The target was an archaeal methylated-DNA-[protein]-cysteine S-methyltransferase DNA binding domain-containing protein: MYKITTEDERKLAKLGAYQQAILRLLAEVPKGKVTTYGDLAKELSKRDTNWSPFASRAVGTTMRNNPCGPQIPCHRVIKSDGTVGNFRGGAKGAVEEKIAMLKDEGVTVRRGKIDLMDFRHKFKK

The starting design was a 90-residue minibinder: GDDDDDDYDGDLPSEEDMEEWLDRELAAGNIRFIKRIYVELAAQYPTDYLNEPNPNSPKIRRKFAALLILRRLIMRKMTGAHKREYEAIQ

The two are predicted to dock like this:
């Protein structure tokens, strides 16, 4: 998992509490694994009862505005149906870049889809 | 353009995850929090519906199904004083 640096801490400190929590949780997802917008929301709700499992939209906004990317790996966040989803707010060519990054990390992507049985990260706590 | 929120709206909790969450919040007595979450989710539906070119799209159907499932779980699991408190919240 990625170890958050002092520079990352400075960048994170400028974000709201939920956005910081999302990005710290995302740092736990290793190369060769993926997570989903819903899984991040659900795991945070299990760790802190102030957070809601329904907040996948807010997770998505946080991914788009990630100040610590790609070290905090927003490219490893996909949709729960296994489709890769958007990247960098839908900028031209961004989805292709996301797919290339995932493939480079050993994730199998076929026609924009990832088999969650094989690649879904399981959070522990 | 229309932002990427549309991609994320399909990632709502499963019925099992909703039930687990609801059980946890009810045990803690967090009735106002439960109602706030439902109202916030429900408030998103009219906006999403009006912006969707196809009102029968899978996206709209998934969000509506999630609202119905959550409402049904709330009605089934809230009893007695919890139900009275929930209904009394504006």

The site on the target combined basic side chains (Lys42, Lys46, Arg57, Arg64 and Lys79) with a nonpolar loop patch at Pro53 and Phe54. Backbone groups at Tyr37, Gly38 and Ser80 offered hydrogen bonds. All structures and binding effects described here were inferred by computation, not observed. Each variant was made from the best binder so far, called the baseline, and compared with it.

The first variant changed binder Asp5 to Glu, Glu20 to Leu and Asp48 to Thr. Both aspartates had formed salt bridges with target Arg57, while Glu20 had grazed target Lys46. The combination was predicted to be strongly affinity-reducing. No reliable complex emerged, possibly because charge pairing with the arginine suffered, though no single substitution could be blamed.

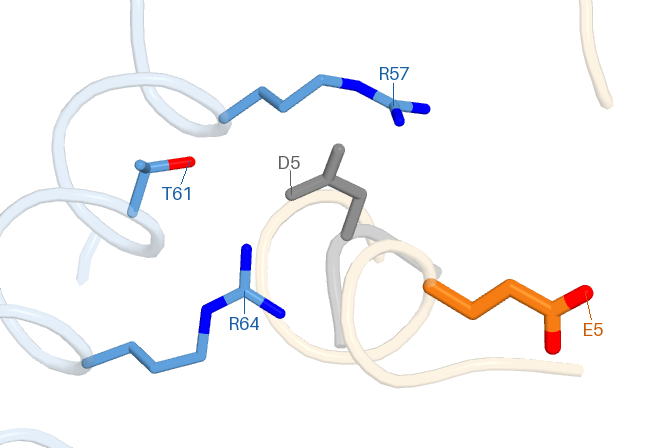
Binder Asp5 to Glu, with the old side chain in gray, the new one in orange and target Arg57, Thr61 and Arg64 in blue. In every panel, a dashed line is a polar contact in that particular model; the text goes by what most predictions agree on, which may be fewer bonds.

Asp17 to Tyr replaced a residue in binder helix 2 that had lain against target Lys42 in a salt bridge. The model suggested a far less potent binder, which it could not place with confidence. A neutral ring cannot pair with lysine as a carboxylate does, and its bulk may have added to the cost.

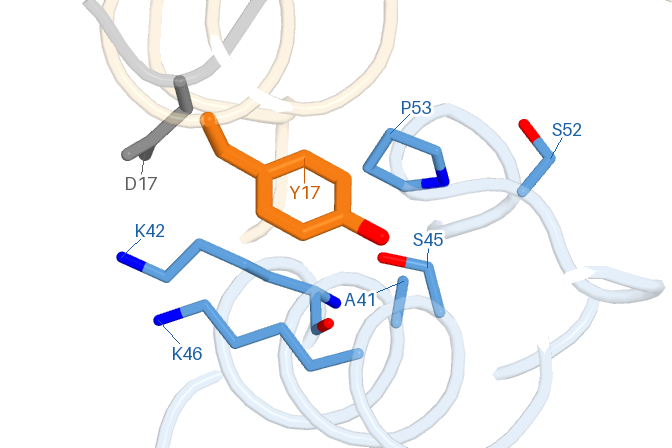
Binder Asp17 to Tyr, laid onto the baseline pose near target Lys42, Ser45 and Lys46.

Asp3 to Ala, Tyr8 to Arg and Asp11 to Glu came together. Binder Asp3 had skimmed target Arg64, and binder Tyr8 had contacted target Tyr37, Ser56, Arg57 and Gly60. Binder Asp11 had hydrogen-bonded to the target backbone at Tyr37, Gly38 and Ser80, and to the Ser80 hydroxyl. With these substitutions, the modelled complex weakened. Ala3 grazed target Gly89, Arg8 made a backbone hydrogen bond with target Arg57 but crowded its positive charge, and Glu11 merely rested on target Ser80. Repulsion and lost hydrogen bonds were both plausible causes.

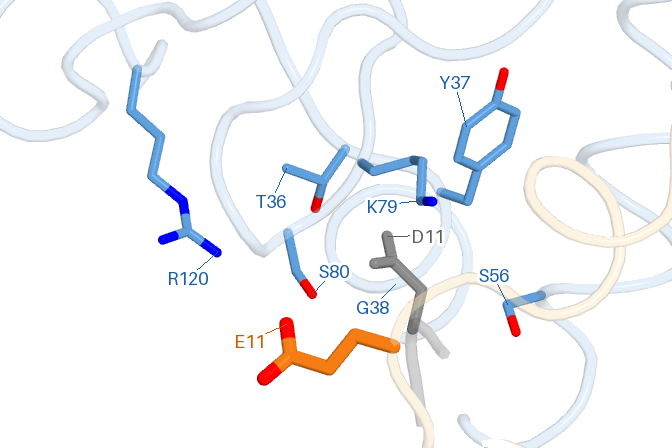
Binder Asp11 to Glu, with target Tyr37, Gly38, Lys79 and Ser80.

The next variant combined Gly10 to Leu, Asp11 to Leu and Glu25 to Pro. Binder Asp11 had held that hydrogen-bond network, while Gly10 and Glu25 had lightly touched target Ser80 and Thr49, respectively. The set was computed to reduce affinity greatly, and no dependable binding mode remained. Leucine's side chain cannot hydrogen-bond, and proline may also have disturbed binder helix 2.

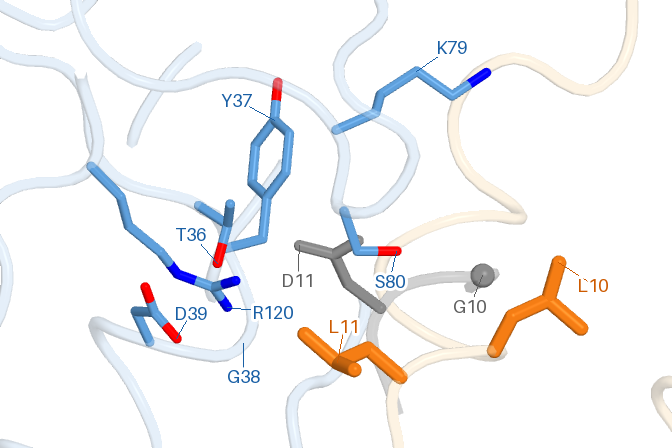
Binder Asp11 to Leu and Gly10 to Leu, with target Tyr37, Gly38 and Ser80.

Leu12 to Ile, Asp17 to Leu and Ile37 to Tyr followed. Binder Leu12 had brushed target Phe54, Asp17 had paired with target Lys42, and Ile37 had sat against target Ser52 and Phe54. These substitutions were expected to leave the binder much less potent. Its placement became uncertain, perhaps through loss of the salt bridge or crowding of the target loop by tyrosine.

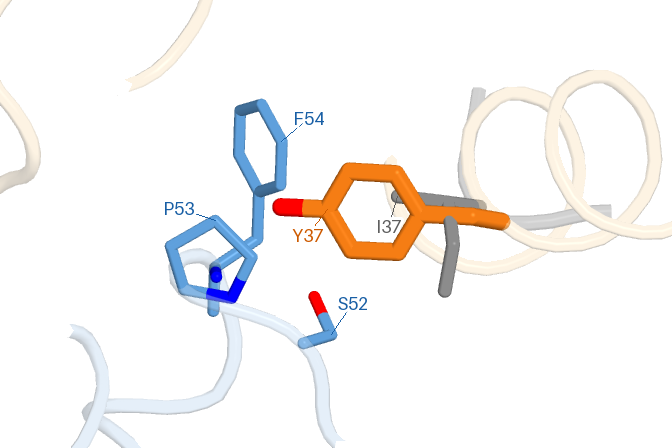
Binder Ile37 to Tyr, laid onto the baseline pose near target Ser52, Pro53 and Phe54.

Asp9 to Ala altered a binder loop residue salt-bridged to target Arg57. The predicted complex stayed about as strong as before. Alanine made no lasting contact, so this bridge seemed dispensable, possibly because other binder acids also reached the arginine.

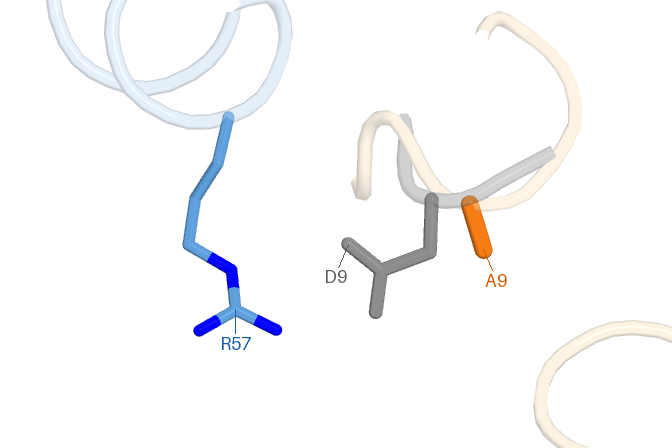
Binder Asp9 to Ala, with target Arg57.

Asp11 to His changed only the binder residue nestled against target Tyr37, Gly38, Lys79 and Ser80. It was a strongly affinity-reducing change in the prediction, leaving no trustworthy pose. The site probably suited a compact carboxylate, whose hydrogen bonds a larger, mostly neutral ring could not reproduce.

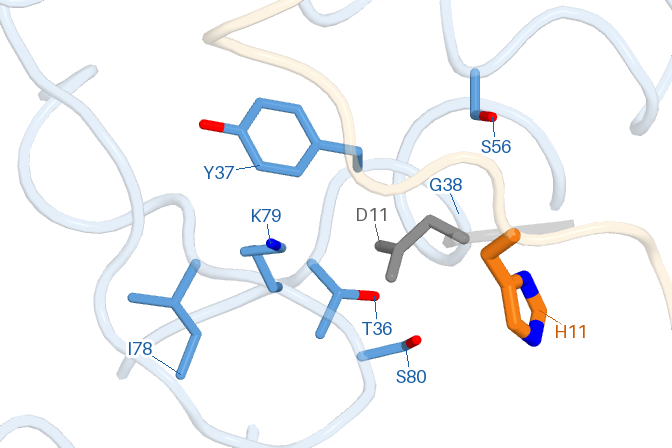
Binder Asp11 to His, with target Tyr37, Gly38, Lys79 and Ser80.

Asp48 to Tyr replaced the partner of target Arg57 in binder helix 3. The binder was predicted to become far less potent, and no convincing complex formed. Either the missing charge or the added bulk could have been responsible.

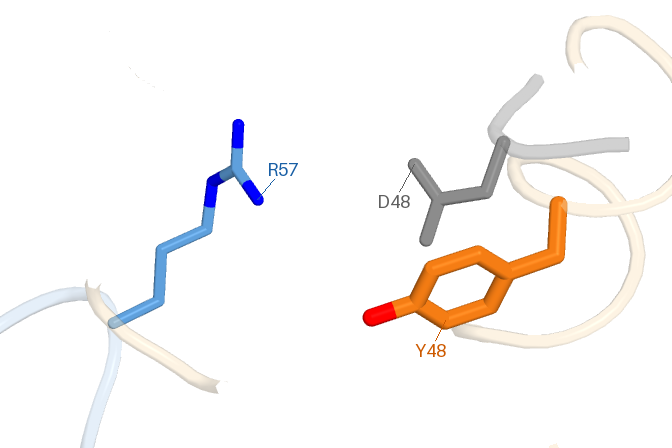
Binder Asp48 to Tyr, with target Arg57.

Asp48 to Leu exchanged the same salt-bridging residue for a nonpolar one closer to its size. Owing to this substitution, the computed complex weakened greatly and again had no settled arrangement. Since leucine fared like tyrosine, loss of the carboxylate was the likelier explanation for both.

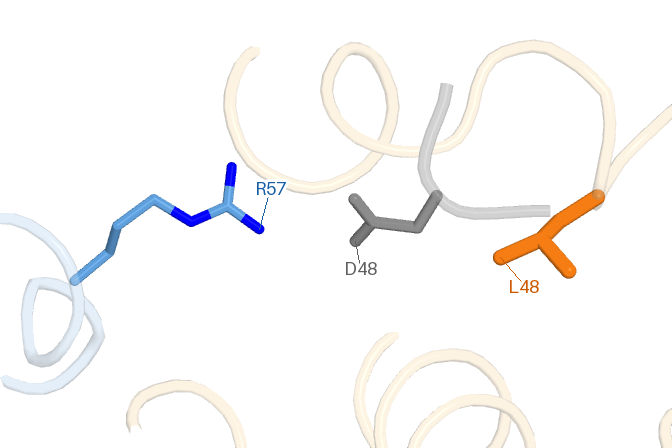
Binder Asp48 to Leu, laid onto the baseline pose beside target Arg57.

Another variant carried Asp4 to His, Asp5 to Arg and Arg24 to Thr. The binder aspartates had paired with target Arg64 and Arg57, respectively, while Arg24 had hydrogen-bonded to target Ser45 and leaned on target Lys46. The change was modelled as sharply affinity-reducing, with no reliable pose. Making the binder's N-terminus less acidic probably suited the target arginines poorly, but this could not be separated from the loss of Arg24.

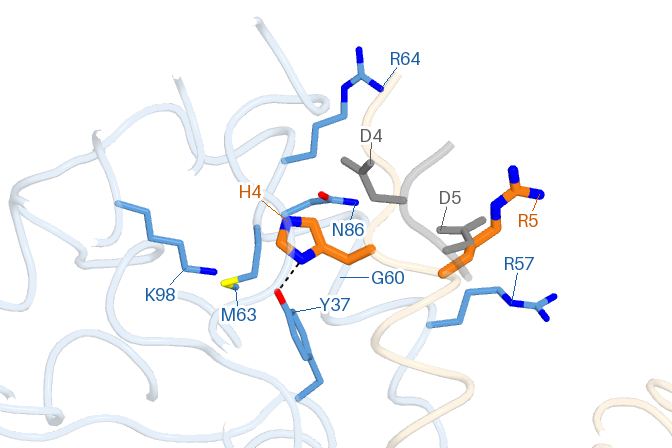
Binder Asp4 to His and Asp5 to Arg, with target Arg57, Arg64 and Asn86.

Gln44 to Glu put a charge on a residue of binder helix 3 that had only just reached target Arg57. The binder was expected to be about equally potent. The glutamate found no steady partner, suggesting that an acid gained little from merely being near the arginine.

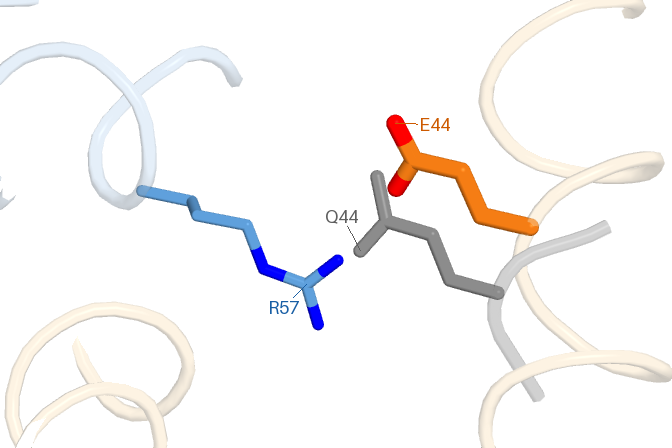
Binder Gln44 to Glu, with target Arg57.

Glu25 to Gln removed a charge from binder helix 2, where it had grazed target Thr49. Owing to this substitution, the predicted complex strengthened, and the variant became the baseline. Gln25 hydrogen-bonded to the backbone of target Thr49, while binder Trp21 gave up its packing against target Phe54 and bonded to the backbone of target Trp51. An amide can donate a hydrogen bond to a backbone carbonyl and a carboxylate cannot, which probably explained the gain.

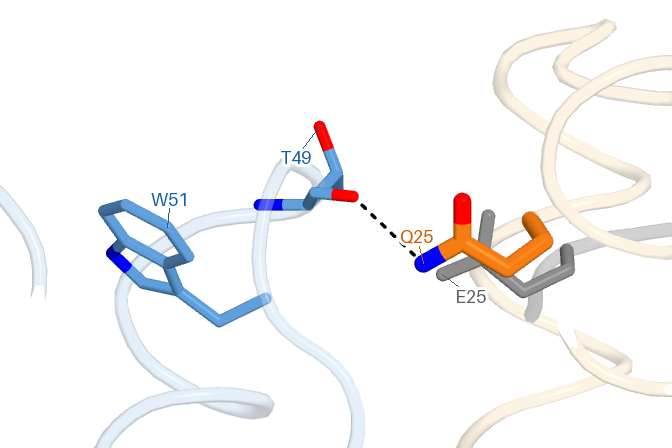
Binder Glu25 to Gln, with target Thr49 and Trp51.

Asp4 to Glu lengthened a binder residue that, in the new baseline, only brushed target Asn86. The change was computed to be roughly affinity-neutral. Glu4 held no steady contact, so side-chain length seemed to matter little there.

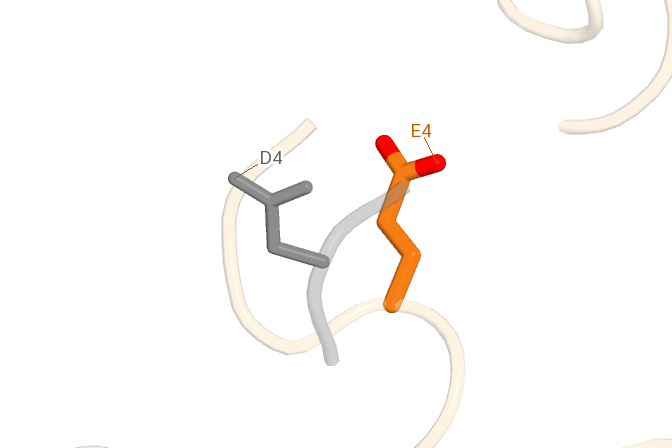
Binder Asp4 to Glu, with the old binder laid onto the new pose and no target residue near enough to draw.

Leu12 to Ala, Pro13 to Arg and Asp17 to Leu were tried together. Binder Leu12 had skimmed target Phe54, Pro13 had rested on target Pro53 and Phe54, and Asp17 had bridged to target Lys42. The prediction was a much less potent binder with no well-defined placement. This fitted the earlier losses of Asp17, although arginine beside the nonpolar patch may have contributed.

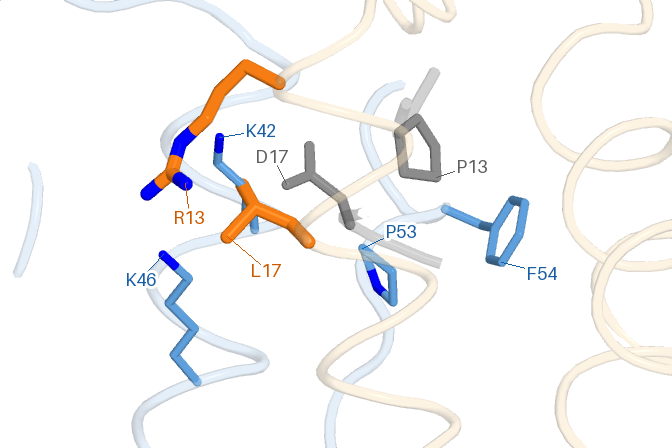
Binder Pro13 to Arg and Asp17 to Leu, laid onto the baseline pose near target Lys42, Pro53 and Phe54.

Asp6 to Glu extended a residue of binder helix 1 in marginal contact with target Lys79. The modelled complex held about as well as before. Glu6 had no persistent partner, and apparently little had been there to lose.

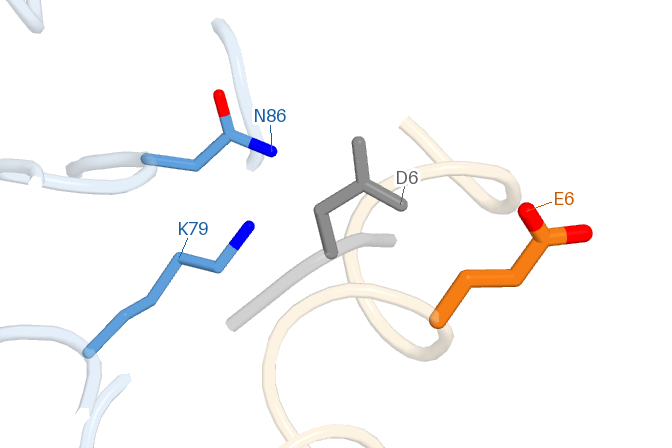
Binder Asp6 to Glu, with target Lys79 and Asn86.

Tyr8 to Trp, Asp11 to Ser and Glu20 to Pro came next. Binder Tyr8 had lain on target Arg57 and Gly60, Asp11 had bonded to target Tyr37, Gly38, Ser56 and Ser80, and Glu20 had grazed target Lys46. The variant was predicted to be strongly affinity-reducing. Trp8 contacted target Tyr37, Ser56 and Arg57, but Ser11 kept only a backbone hydrogen bond to target Ser56, and Pro20 made no steady contact. New contacts from binder Asp7 and Asp9 apparently could not offset the lost network, a proline within helix 2, or both.

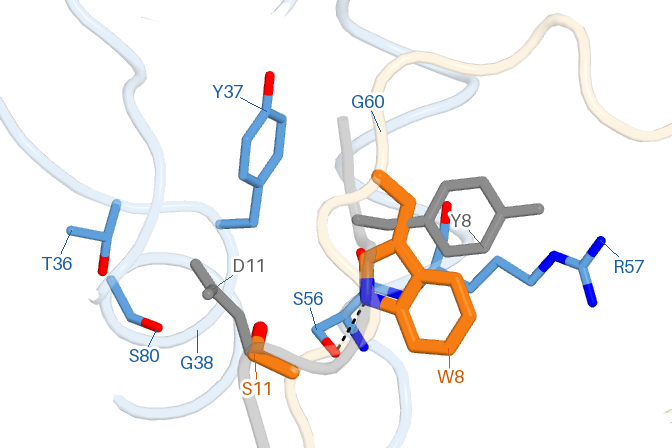
Binder Asp11 to Ser and Tyr8 to Trp, with target Tyr37, Ser56, Arg57 and Ser80.

A further variant joined Asp5 to Tyr, Asp6 to His and Gln44 to Tyr. In this baseline, binder Asp5 had paired with target Arg64, while Asp6 and Gln44 had lightly touched target Lys79 and Arg57, respectively. The substitutions were expected to render the binder less potent. Tyr5 rested against target Arg57 and Tyr44 hydrogen-bonded to it, whereas His6 found no partner. The loss of negative charge facing a basic surface may have outweighed the new contacts.

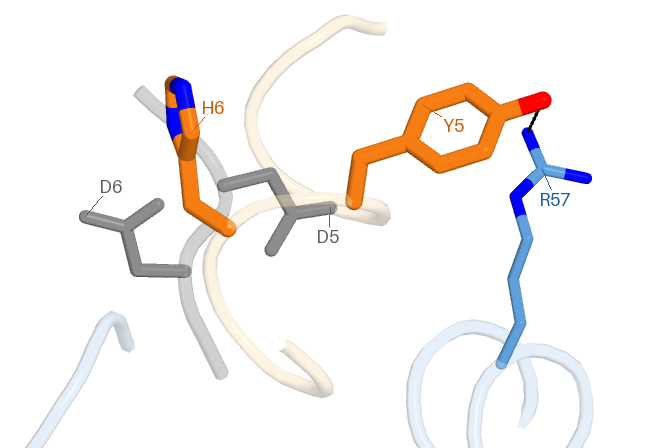
Binder Asp5 to Tyr and Asp6 to His near target Arg57, with the old binder laid onto the new pose.

Asp6 to Phe, Glu20 to Asp and Pro46 to Leu were then combined. Binder Asp6 and Glu20 had brushed target Lys79 and Lys46, respectively, and Pro46 had made no steady contact. The computed complex strengthened, and all three substitutions entered the baseline. Phe6 lay against target Arg64 and Gly89, while Asp20 and Leu46 had no lasting target partners. Binder Gln25 and Gln44 also gained packing against target Thr49 and Arg57, respectively. The ring may have helped, as may removing a proline from helix 3, but neither was tested alone.

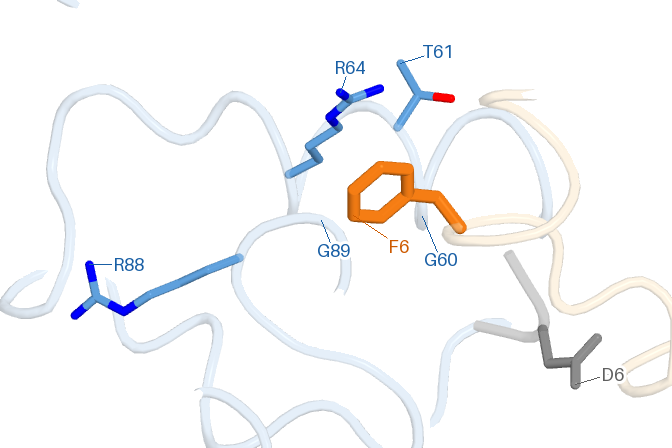
Binder Asp6 to Phe near target Arg64 and Gly89, with the old binder laid onto the new pose.

Asp4 to Glu, Phe6 to Glu and Thr47 to Ser followed. Of these binder residues, only Phe6 had steadily touched the target, at Arg64 and Gly89. The set was modelled as about affinity-neutral. Glu4 grazed target Arg64, Glu6 and Ser47 held no contacts, and binder Asp11 regained packing against target Tyr37. The phenylalanine therefore seemed replaceable, at least in this combination, and the baseline was kept.

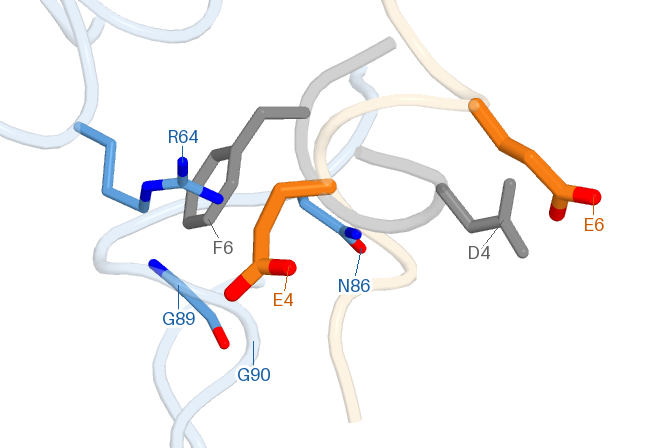
Binder Phe6 to Glu and Asp4 to Glu near target Arg64 and Gly89, with the old binder laid onto the new pose.

The best design carried Asp6 to Phe, Glu20 to Asp, Glu25 to Gln and Pro46 to Leu. It had a confidently modelled interface and was predicted to bind far better than the starting design: GDDDDFDYDGDLPSEEDMEDWLDRQLAAGNIRFIKRIYVELAAQYLTDYLNEPNPNSPKIRRKFAALLILRRLIMRKMTGAHKREYEAIQ

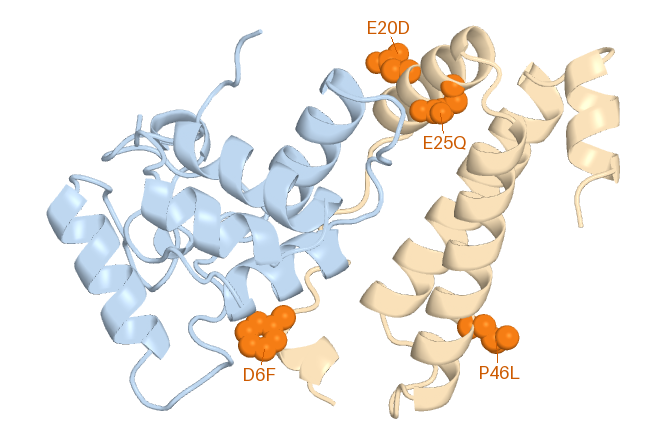
The final complex, with the target in pale blue, the binder in pale orange and side chains that differ from the start as orange spheres.

Against this target, the predictions favored precisely placed binder aspartates: Asp11 at the backbone of target Tyr37, Gly38 and Ser80, Asp17 at target Lys42, and Asp48 at target Arg57. A single substitution at any of them brought a large predicted loss. At binder position 25, they preferred a neutral amide able to bond to the backbone of target Thr49. Binder Pro13, Met18, Trp21, Leu41 and Leu70 covered target Pro53 and Phe54 with nonpolar side chains, and binder Arg24 bonded to target Ser45, though none of these was varied alone.

Binder positions 4, 6, 9 and 44 each tolerated some change, so not every modelled contact was essential. The predictions argued most clearly against bulky or nonpolar replacements for the key aspartates. On the weaker evidence of combined substitutions, they also disfavored added positive charge near target Arg57 and Arg64, and proline in binder helix 2.